# Edits to an antibody Fv against Na(+)-translocating NADH-quinone reductase subunit F

The target was archaeal Na(+)-translocating NADH-quinone reductase subunit F.

Target sequence: MPKVTFKNDNLTVECPAGTKLVDLAEQKGAAVNFSCKEGVCLTCLVNVVSGSENLNARTENEASTLEAFGAQPNQRLACQIVVNGDCVIETVG

Starting Fv, numbered sequentially along each chain: VH: QVQLVQSGAEVKKPGASVKVSCKAFGYTFTYSAIHWVRQAPGQGLEWVGWIILHNGVTNYAQKFQGRVTMTRDTSISTAYMELSRLRSDDTAVYYCARIESLSSDPNIWGQGTMVTVSS VL: DIQMTQSPSSVSASVGDRVTIACRASESVIIFLNWYQQRPGKAPQLLIYAASDLASGVPSRFSGSGSGTDFTLTINSLQPEDFATYYCQQFDSLPITFGGGTKLEIK

Backbone model:
Amino acid sequence: MPKVTFKNDNLTVECPAGTKLVDLAEQKGAAVNFSCKEGVCLTCLVNVVSGSENLNARTENEASTLEAFGAQPNQRLACQIVVNGDCVIETVG
Amino acid sequence: QVQLVQSGAEVKKPGASVKVSCKAFGYTFTYSAIHWVRQAPGQGLEWVGWIILHNGVTNYAQKFQGRVTMTRDTSISTAYMELSRLRSDDTAVYYCARIESLSSDPNIWGQGTMVTVSS
Amino acid sequence: DIQMTQSPSSVSASVGDRVTIACRASESVIIFLNWYQQRPGKAPQLLIYAASDLASGVPSRFSGSGSGTDFTLTINSLQPEDFATYYCQQFDSLPITFGGGTKLEIK
């Protein structure tokens, strides 16, 4: 089963492949903040420290928002992430 | 040396449209977005919207929705902002900008285009 | 929309002074806050991004602090070229919004 590490929380949890990261984070009380959940704000911005290849590609809305502000390749909007394998996630603030 | 160069000042009557151009030099145009920000004389800054350069996707402030159209022509490294049904309170300097708020890279602004709307 | 309130709206200061400018957001913007400098007749220039990070080429006498709703720009040892208008700007949520500006004048 995929293992997601929320680095800021020092928390590692297992989840089925295809799990939406927003659902897992809210269920486990992770520190990452959410607002729009549509990929049009930066509230849920995270760094993918490792395992980016185990996540879905950026969604259309997410890509546009991240490009508008010059995000780094390892940055994602957590509300748009689907987990398919092991990853380590870190918030920016 | 990265630069955004805007088209010249415009004087328009109420009800007309204006189209401002913003040409990029010195970087790969398609890897970023162009934001448009305006400033009325003696006033602060107001965001109009952005356009994603490689795919043309836009986002407009609600205030301008229905009156603004942002486009780009990647073959000549140029972004455009068109504002229609002009009113006197649209008189402002219009800036295009590359805003890299998630990196240390320098923020790049055009020199501004004064648009004056008067009868 | 997230409203950004700057204070003071203007300040008079002397070369060598320390100046502090405040910016308050109507709701949390976390660290997604920029500071700009604008000299008369010129485009804005980025000073601080992500609340506290210096943009390339910005002198170290400029600093930013804060998170959430309360942010501060500080200029240590004011120089003649620092007389300008300063704006904060949030980029957490659309529409992007700016503070009303703080005009820094020579005393």

All structures and binding outcomes described here were predicted by computation, and none was measured in an experiment.

1. The light-chain edit L:D92I was predicted to stabilize the complex relative to the starting design. In CDR-L3, L:Asp92 had hydrogen-bonded to the side chain and backbone of target Thr43 (binder residues carry H: or L:, target residues no prefix). Isoleucine gave up those bonds, kept the backbone hydrogen bond to Leu42, and packed against Leu42 and Thr43. Nonpolar contact appeared to be worth more here than the bonds of a carboxylate, which is costly to remove from water. This candidate became the reference, the best design so far and the basis for further edits.

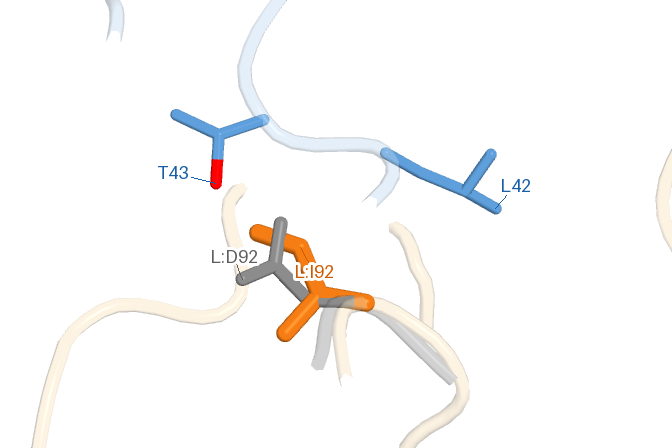
L:D92I beside Leu42 and Thr43, with the old side chain in gray, the new one in orange and target residues in blue. Only one of the repeated predictions is pictured each time, with dashes for its possible hydrogen bonds; the description keeps to bonds found in a majority of the models.

2. Combining L:F32L with L:I92H was predicted to destabilize the complex severely. In the reference, L:Phe32 of CDR-L1 lay against Leu42 and Leu45, while L:Ile92 covered Leu42 and Thr43. The candidate could not be placed reliably on the target, so its contacts were unknown. Losing an aromatic ring while adding a polar group may have disrupted the packing around Leu42.

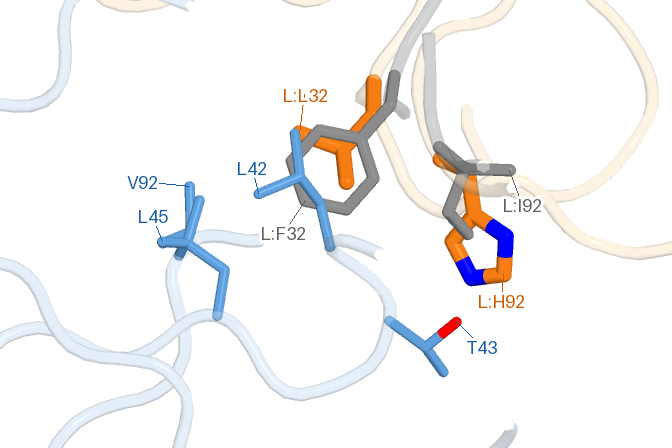
L:I92H and L:F32L with target Leu42, Thr43, Leu45 and Val92.

3. For H:V57Q with L:F32W, the prediction was a large destabilization. H:Val57 in CDR-H2 had only grazed Ser64, whereas glutamine hydrogen-bonded to Glu60 and Ser64. L:Trp32 packed against Leu45 and Val92, but replaced the phenylalanine's packing on Leu42 with a hydrogen bond to that residue's backbone. The larger ring may have fitted poorly, although neither edit was tested alone. Added hydrogen bonds did not guarantee a better design.

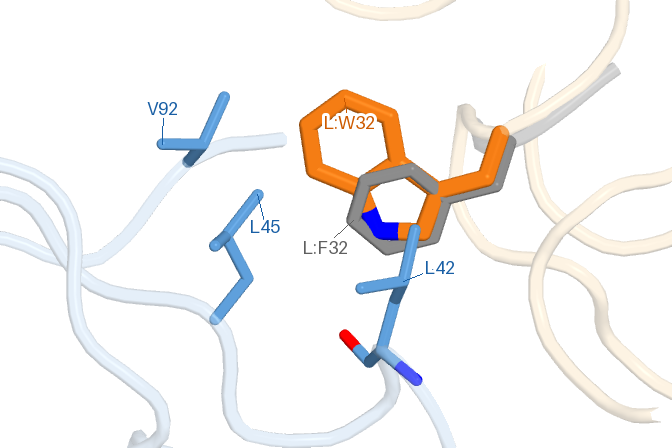
L:F32W among target Leu42, Leu45 and Val92.

4. The candidate carrying H:I52E and H:L102I was predicted to form a far less stable complex. H:Ile52 had rested on the target helix at Ser64, Glu67 and Ala68, and H:Leu102 of CDR-H3 had contacted Leu42, Leu45, Phe69 and Ala71. No dependable binding geometry emerged for the candidate. Repulsion between the new glutamate and Glu67 was one plausible cause, and a poor fit of the β-branched isoleucine was another.

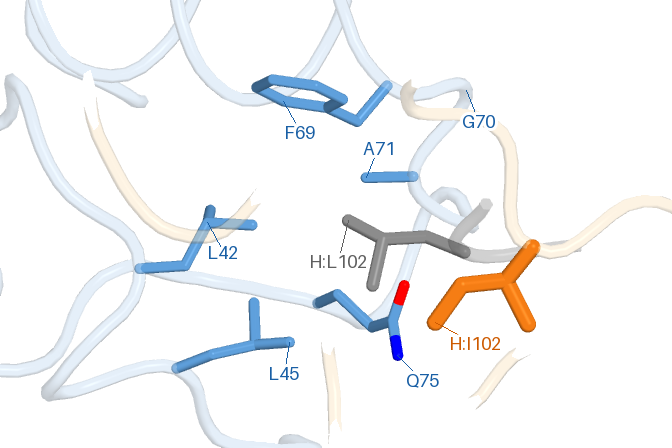
H:L102I laid onto the earlier design's pose, with target Leu42, Leu45, Phe69 and Ala71.

5. H:E100R left the predicted stability essentially unchanged. Glutamate and arginine both lay against Gly70 from this CDR-H3 position, and elsewhere H:Ile52 lost its contact with Glu67. Tolerance of a full charge reversal suggested that charge mattered little at this site. The edit was not carried forward.

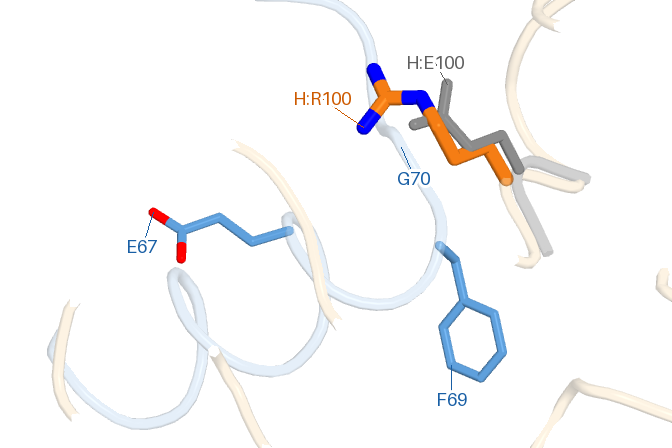
H:E100R near target Glu67, Phe69 and Gly70.

6. Together, H:S103L and L:S93V were predicted to destabilize the complex strongly. Both serines had been at the margin of contact, and their replacements packed more closely, H:Leu103 against Gly70 and Gln72 and L:Val93 against Cys41. However, H:His35 lost its packing on Phe69, and H:Leu102 its packing on Leu42. Bulk added at the edge seemed to have come at the expense of more valuable central contacts.

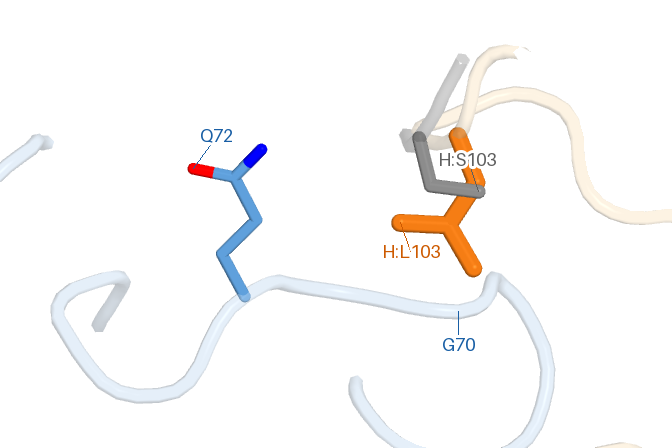
H:S103L beside target Gly70 and Gln72.

7. A large loss of predicted stability followed from L:F32V with L:F91R. Both phenylalanines had packed against Leu42, with L:Phe32 also reaching Leu45 and L:Phe91 reaching Phe69. The candidate's position on the target was too uncertain to assign contacts. Shrinking one side chain and charging the other probably left this hydrophobic patch without a complementary surface.

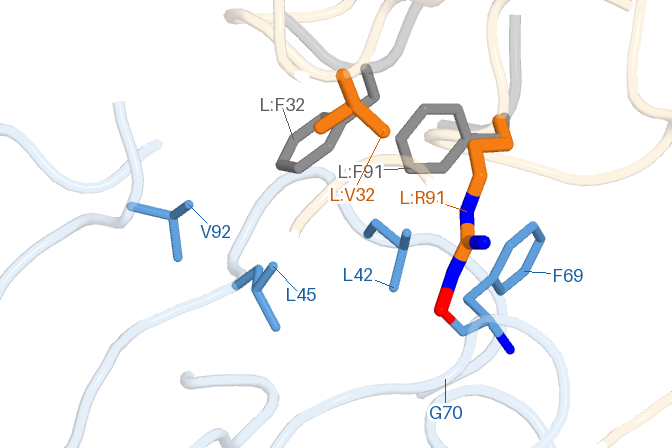
L:F91R and L:F32V with target Leu42, Leu45, Phe69 and Val92.

8. H:H54K paired with L:I92V was predicted to destabilize the complex. H:His54 in CDR-H2 had hydrogen-bonded to Glu67 and packed against it, but lysine scarcely reached that residue despite its complementary charge. L:Val92 retained the backbone bond and the packing on Leu42 and Thr43. The weakened Glu67 contact was the more visible change, though the smaller valine could also have contributed.

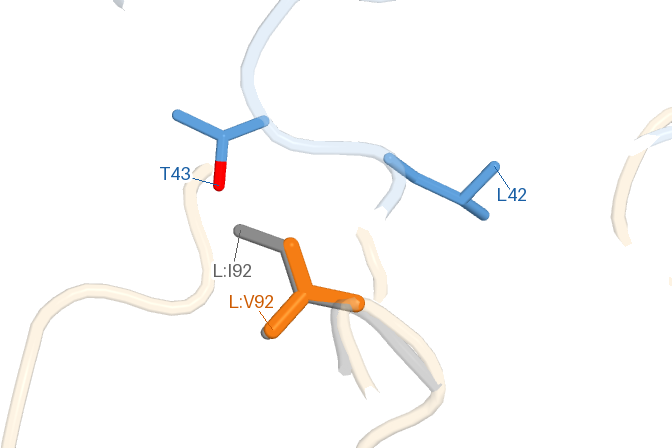
L:I92V next to target Leu42 and Thr43.

9. Introducing H:I52F alongside the reversion L:I92D made the modelled complex much less stable. H:Phe52 touched Ser64 and Ala68 but not Glu67, and the hydrogen bonds from H:His35 to the Ala68 backbone and from H:His54 to Glu67 disappeared. L:Asp92 regained its bonds to Thr43 but ceased to pack on Leu42. The reversion undid an earlier gain, and the bulky ring may also have displaced its neighbors from the helix.

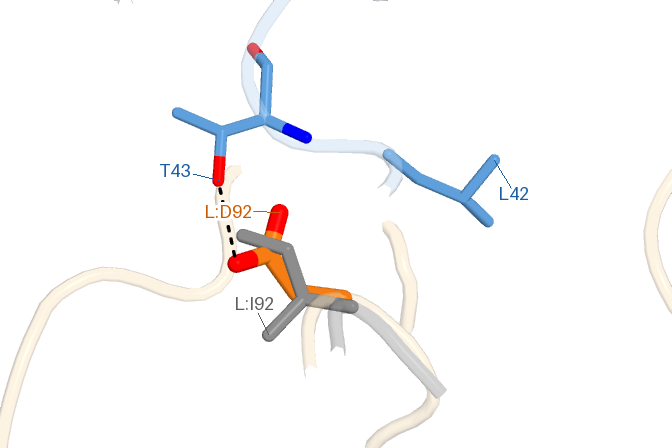
L:I92D with target Leu42 and Thr43.

10. H:H54R together with H:E100Q was predicted to stabilize the complex. Where histidine had offered Glu67 a hydrogen bond, H:Arg54 formed salt bridges with Glu60 and Glu67 and still packed against the latter. H:Gln100 only brushed Phe69 and Gly70, whereas glutamate had packed on Gly70. Arginine's long reach and broad, positive guanidinium group suited the acidic helix and offered the likelier explanation, but its effect was not isolated. Both edits entered the reference.

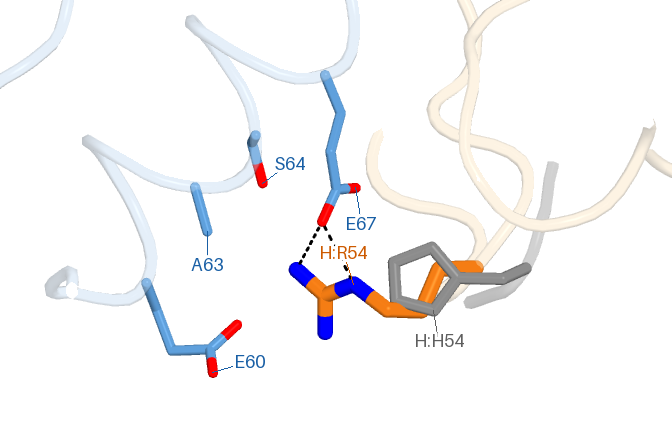
H:H54R with target Glu60, Ala63, Ser64 and Glu67.

11. With L:I30W and L:I31M in CDR-L1, predicted stability fell. L:Ile30 had packed against Thr43, and tryptophan lay against Asn33 instead. L:Met31 kept the isoleucine's contacts with Val92 and Gly93, and H:Trp50 gained one with Thr65. The new contacts apparently failed to make up for the lost packing on Thr43, or perhaps for methionine's greater flexibility.

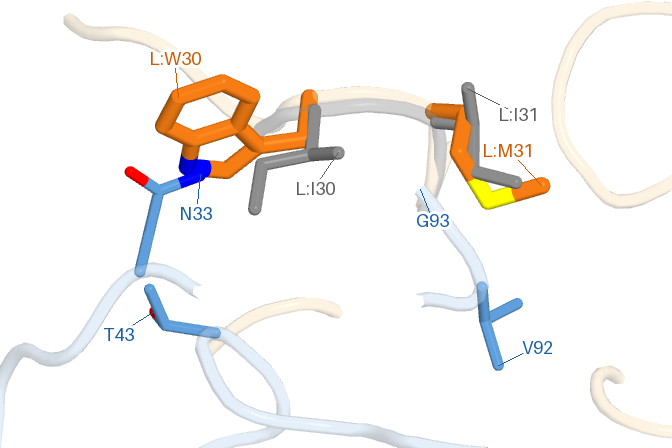
L:I31M and L:I30W with target Asn33, Thr43, Val92 and Gly93.

12. The reversion H:R54H, made with L:I92T, was predicted to destabilize the complex. Histidine replaced the salt bridges to Glu60 and Glu67 with a hydrogen bond to Glu67. L:Thr92 preserved the backbone bond to Leu42, but this smaller, more polar side chain no longer packed on Leu42 or Thr43. Either loss could have accounted for the result.

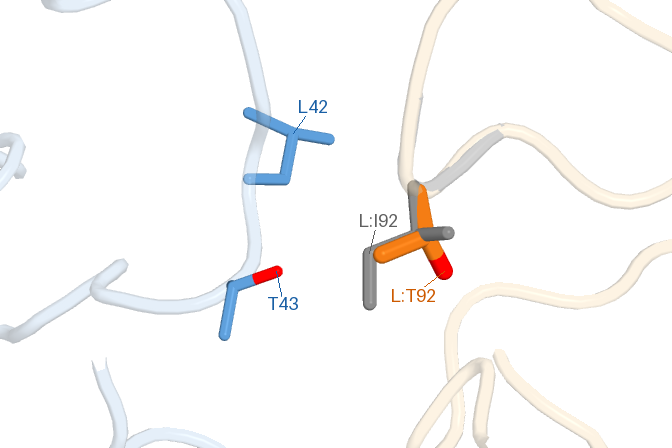
L:I92T beside target Leu42 and Thr43.

13. On its own, H:L102S was predicted to destabilize the complex greatly. Leucine had packed among Leu42, Leu45, Phe69 and Ala71 and made a backbone hydrogen bond with Phe69, while serine made only a glancing contact with Gln72. H:His35 and H:Trp50 also lost their packing on Phe69, and H:Arg54 its salt bridge to Glu60. A new bond from H:Ser101 to the Phe69 backbone did not compensate. These wider losses suggested that the leucine anchored the surrounding heavy-chain interface.

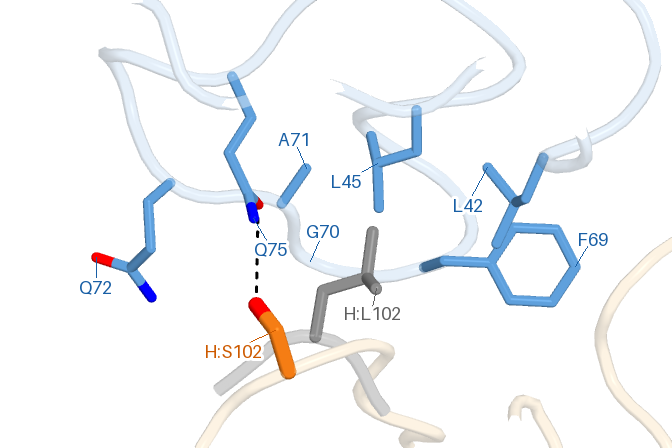
H:L102S with target Leu42, Leu45, Phe69, Ala71 and Gln72.

14. The pair H:R54K and L:I92V lowered the computed stability of the complex. Lysine again made only marginal contact with Glu67 and reproduced neither of arginine's salt bridges. L:Val92 kept its contacts with Leu42 but lost Thr43, while H:Trp50 gained Thr65. Positive charge alone seemed insufficient at H:54, although lysine was only ever tried together with this valine.

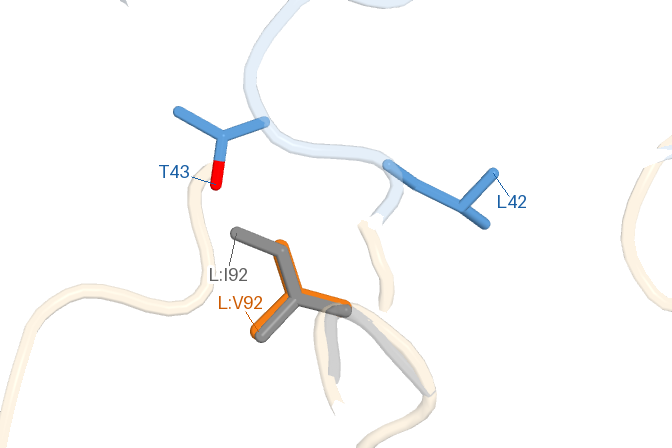
L:I92V shown with target Leu42 and Thr43.

15. For H:V57K with H:S101G, the prediction was a more stable complex. H:Val57 had made no persistent target contact in the reference, whereas lysine reached Asn61 and hydrogen-bonded to it. H:Gly101 kept the serine's backbone hydrogen bond with Phe69, and H:Ile52 lost its packing on Ala68. The gain may have come from the new bond, from added positive charge near the acidic helix, or from glycine easing the CDR-H3 conformation. This candidate became the reference.

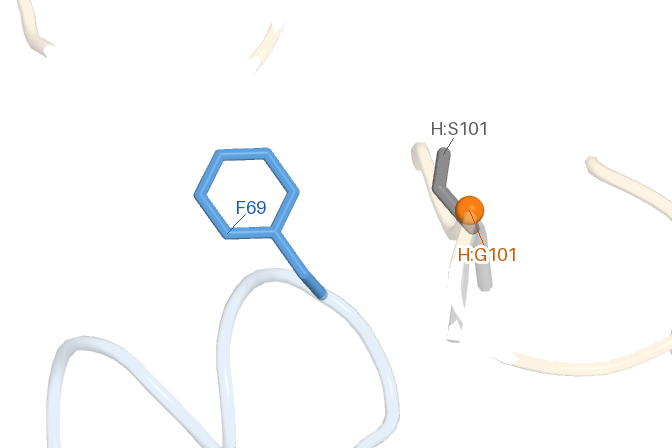
H:S101G beside target Phe69.

16. H:I52H combined with L:I92W was predicted to destabilize the complex sharply. In the reference, H:Ile52 touched Ser64, and L:Ile92 packed on Leu42 and Thr43 while bonding to the Leu42 backbone. The candidate yielded no trustworthy pose, so contacts could not explain the outcome. The rings may have been poorly shaped for sites that accommodated isoleucine.

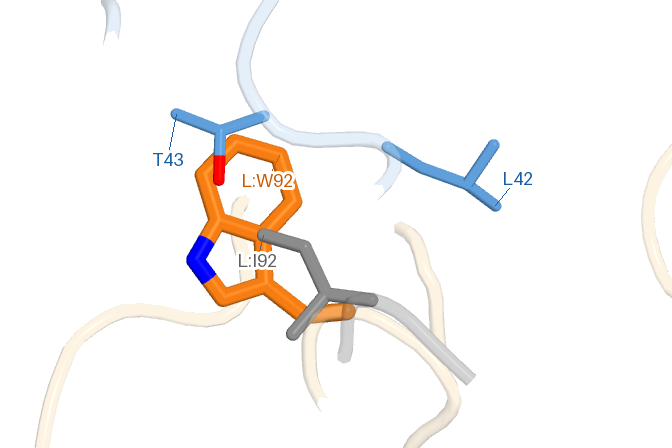
L:I92W with target Leu42 and Thr43.

The best design overall was candidate 15, which carried L:D92I, H:H54R, H:E100Q, H:V57K and H:S101G. Its complex was predicted to be far more stable than that of the starting design, and its interface was modelled with confidence.

Final Fv: VH: QVQLVQSGAEVKKPGASVKVSCKAFGYTFTYSAIHWVRQAPGQGLEWVGWIILRNGKTNYAQKFQGRVTMTRDTSISTAYMELSRLRSDDTAVYYCARIQGLSSDPNIWGQGTMVTVSS VL: DIQMTQSPSSVSASVGDRVTIACRASESVIIFLNWYQQRPGKAPQLLIYAASDLASGVPSRFSGSGSGTDFTLTINSLQPEDFATYYCQQFISLPITFGGGTKLEIK

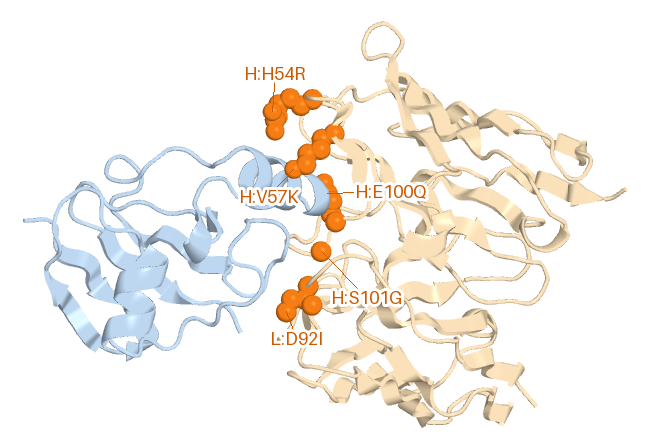
The whole final complex, with the target in pale blue, the binder in pale orange and side chains that differ from the start as orange spheres.

The predictions favored a binder that covered Leu42, Leu45 and Phe69 with closely fitting nonpolar side chains. Single edits supported leucine over serine at H:102 and isoleucine over aspartate at L:92. Phenylalanines at L:32 and L:91 also appeared important, though they were changed only in paired edits. H:His35, H:Trp50 and L:Ile96 added packing around Phe69 and were never varied. Backbone hydrogen bonds tied H:101 and H:102 to Phe69, and L:92 to Leu42.

Along the acidic helix, the predictions favored isoleucine at H:52 and long, basic side chains nearby: arginine at H:54, which in the final model kept its salt bridge to Glu67 but not to Glu60, and lysine at H:57, facing Asn61. These basic residues arrived with H:Gln100 and H:Gly101, respectively, so the credit remained shared. The predictions disfavored a small polar residue at H:102 and, on the less certain evidence of paired edits, charge in the hydrophobic patch, rings or an acid at H:52, rings at L:92, and extra bulk that gained peripheral contacts while disturbing central ones.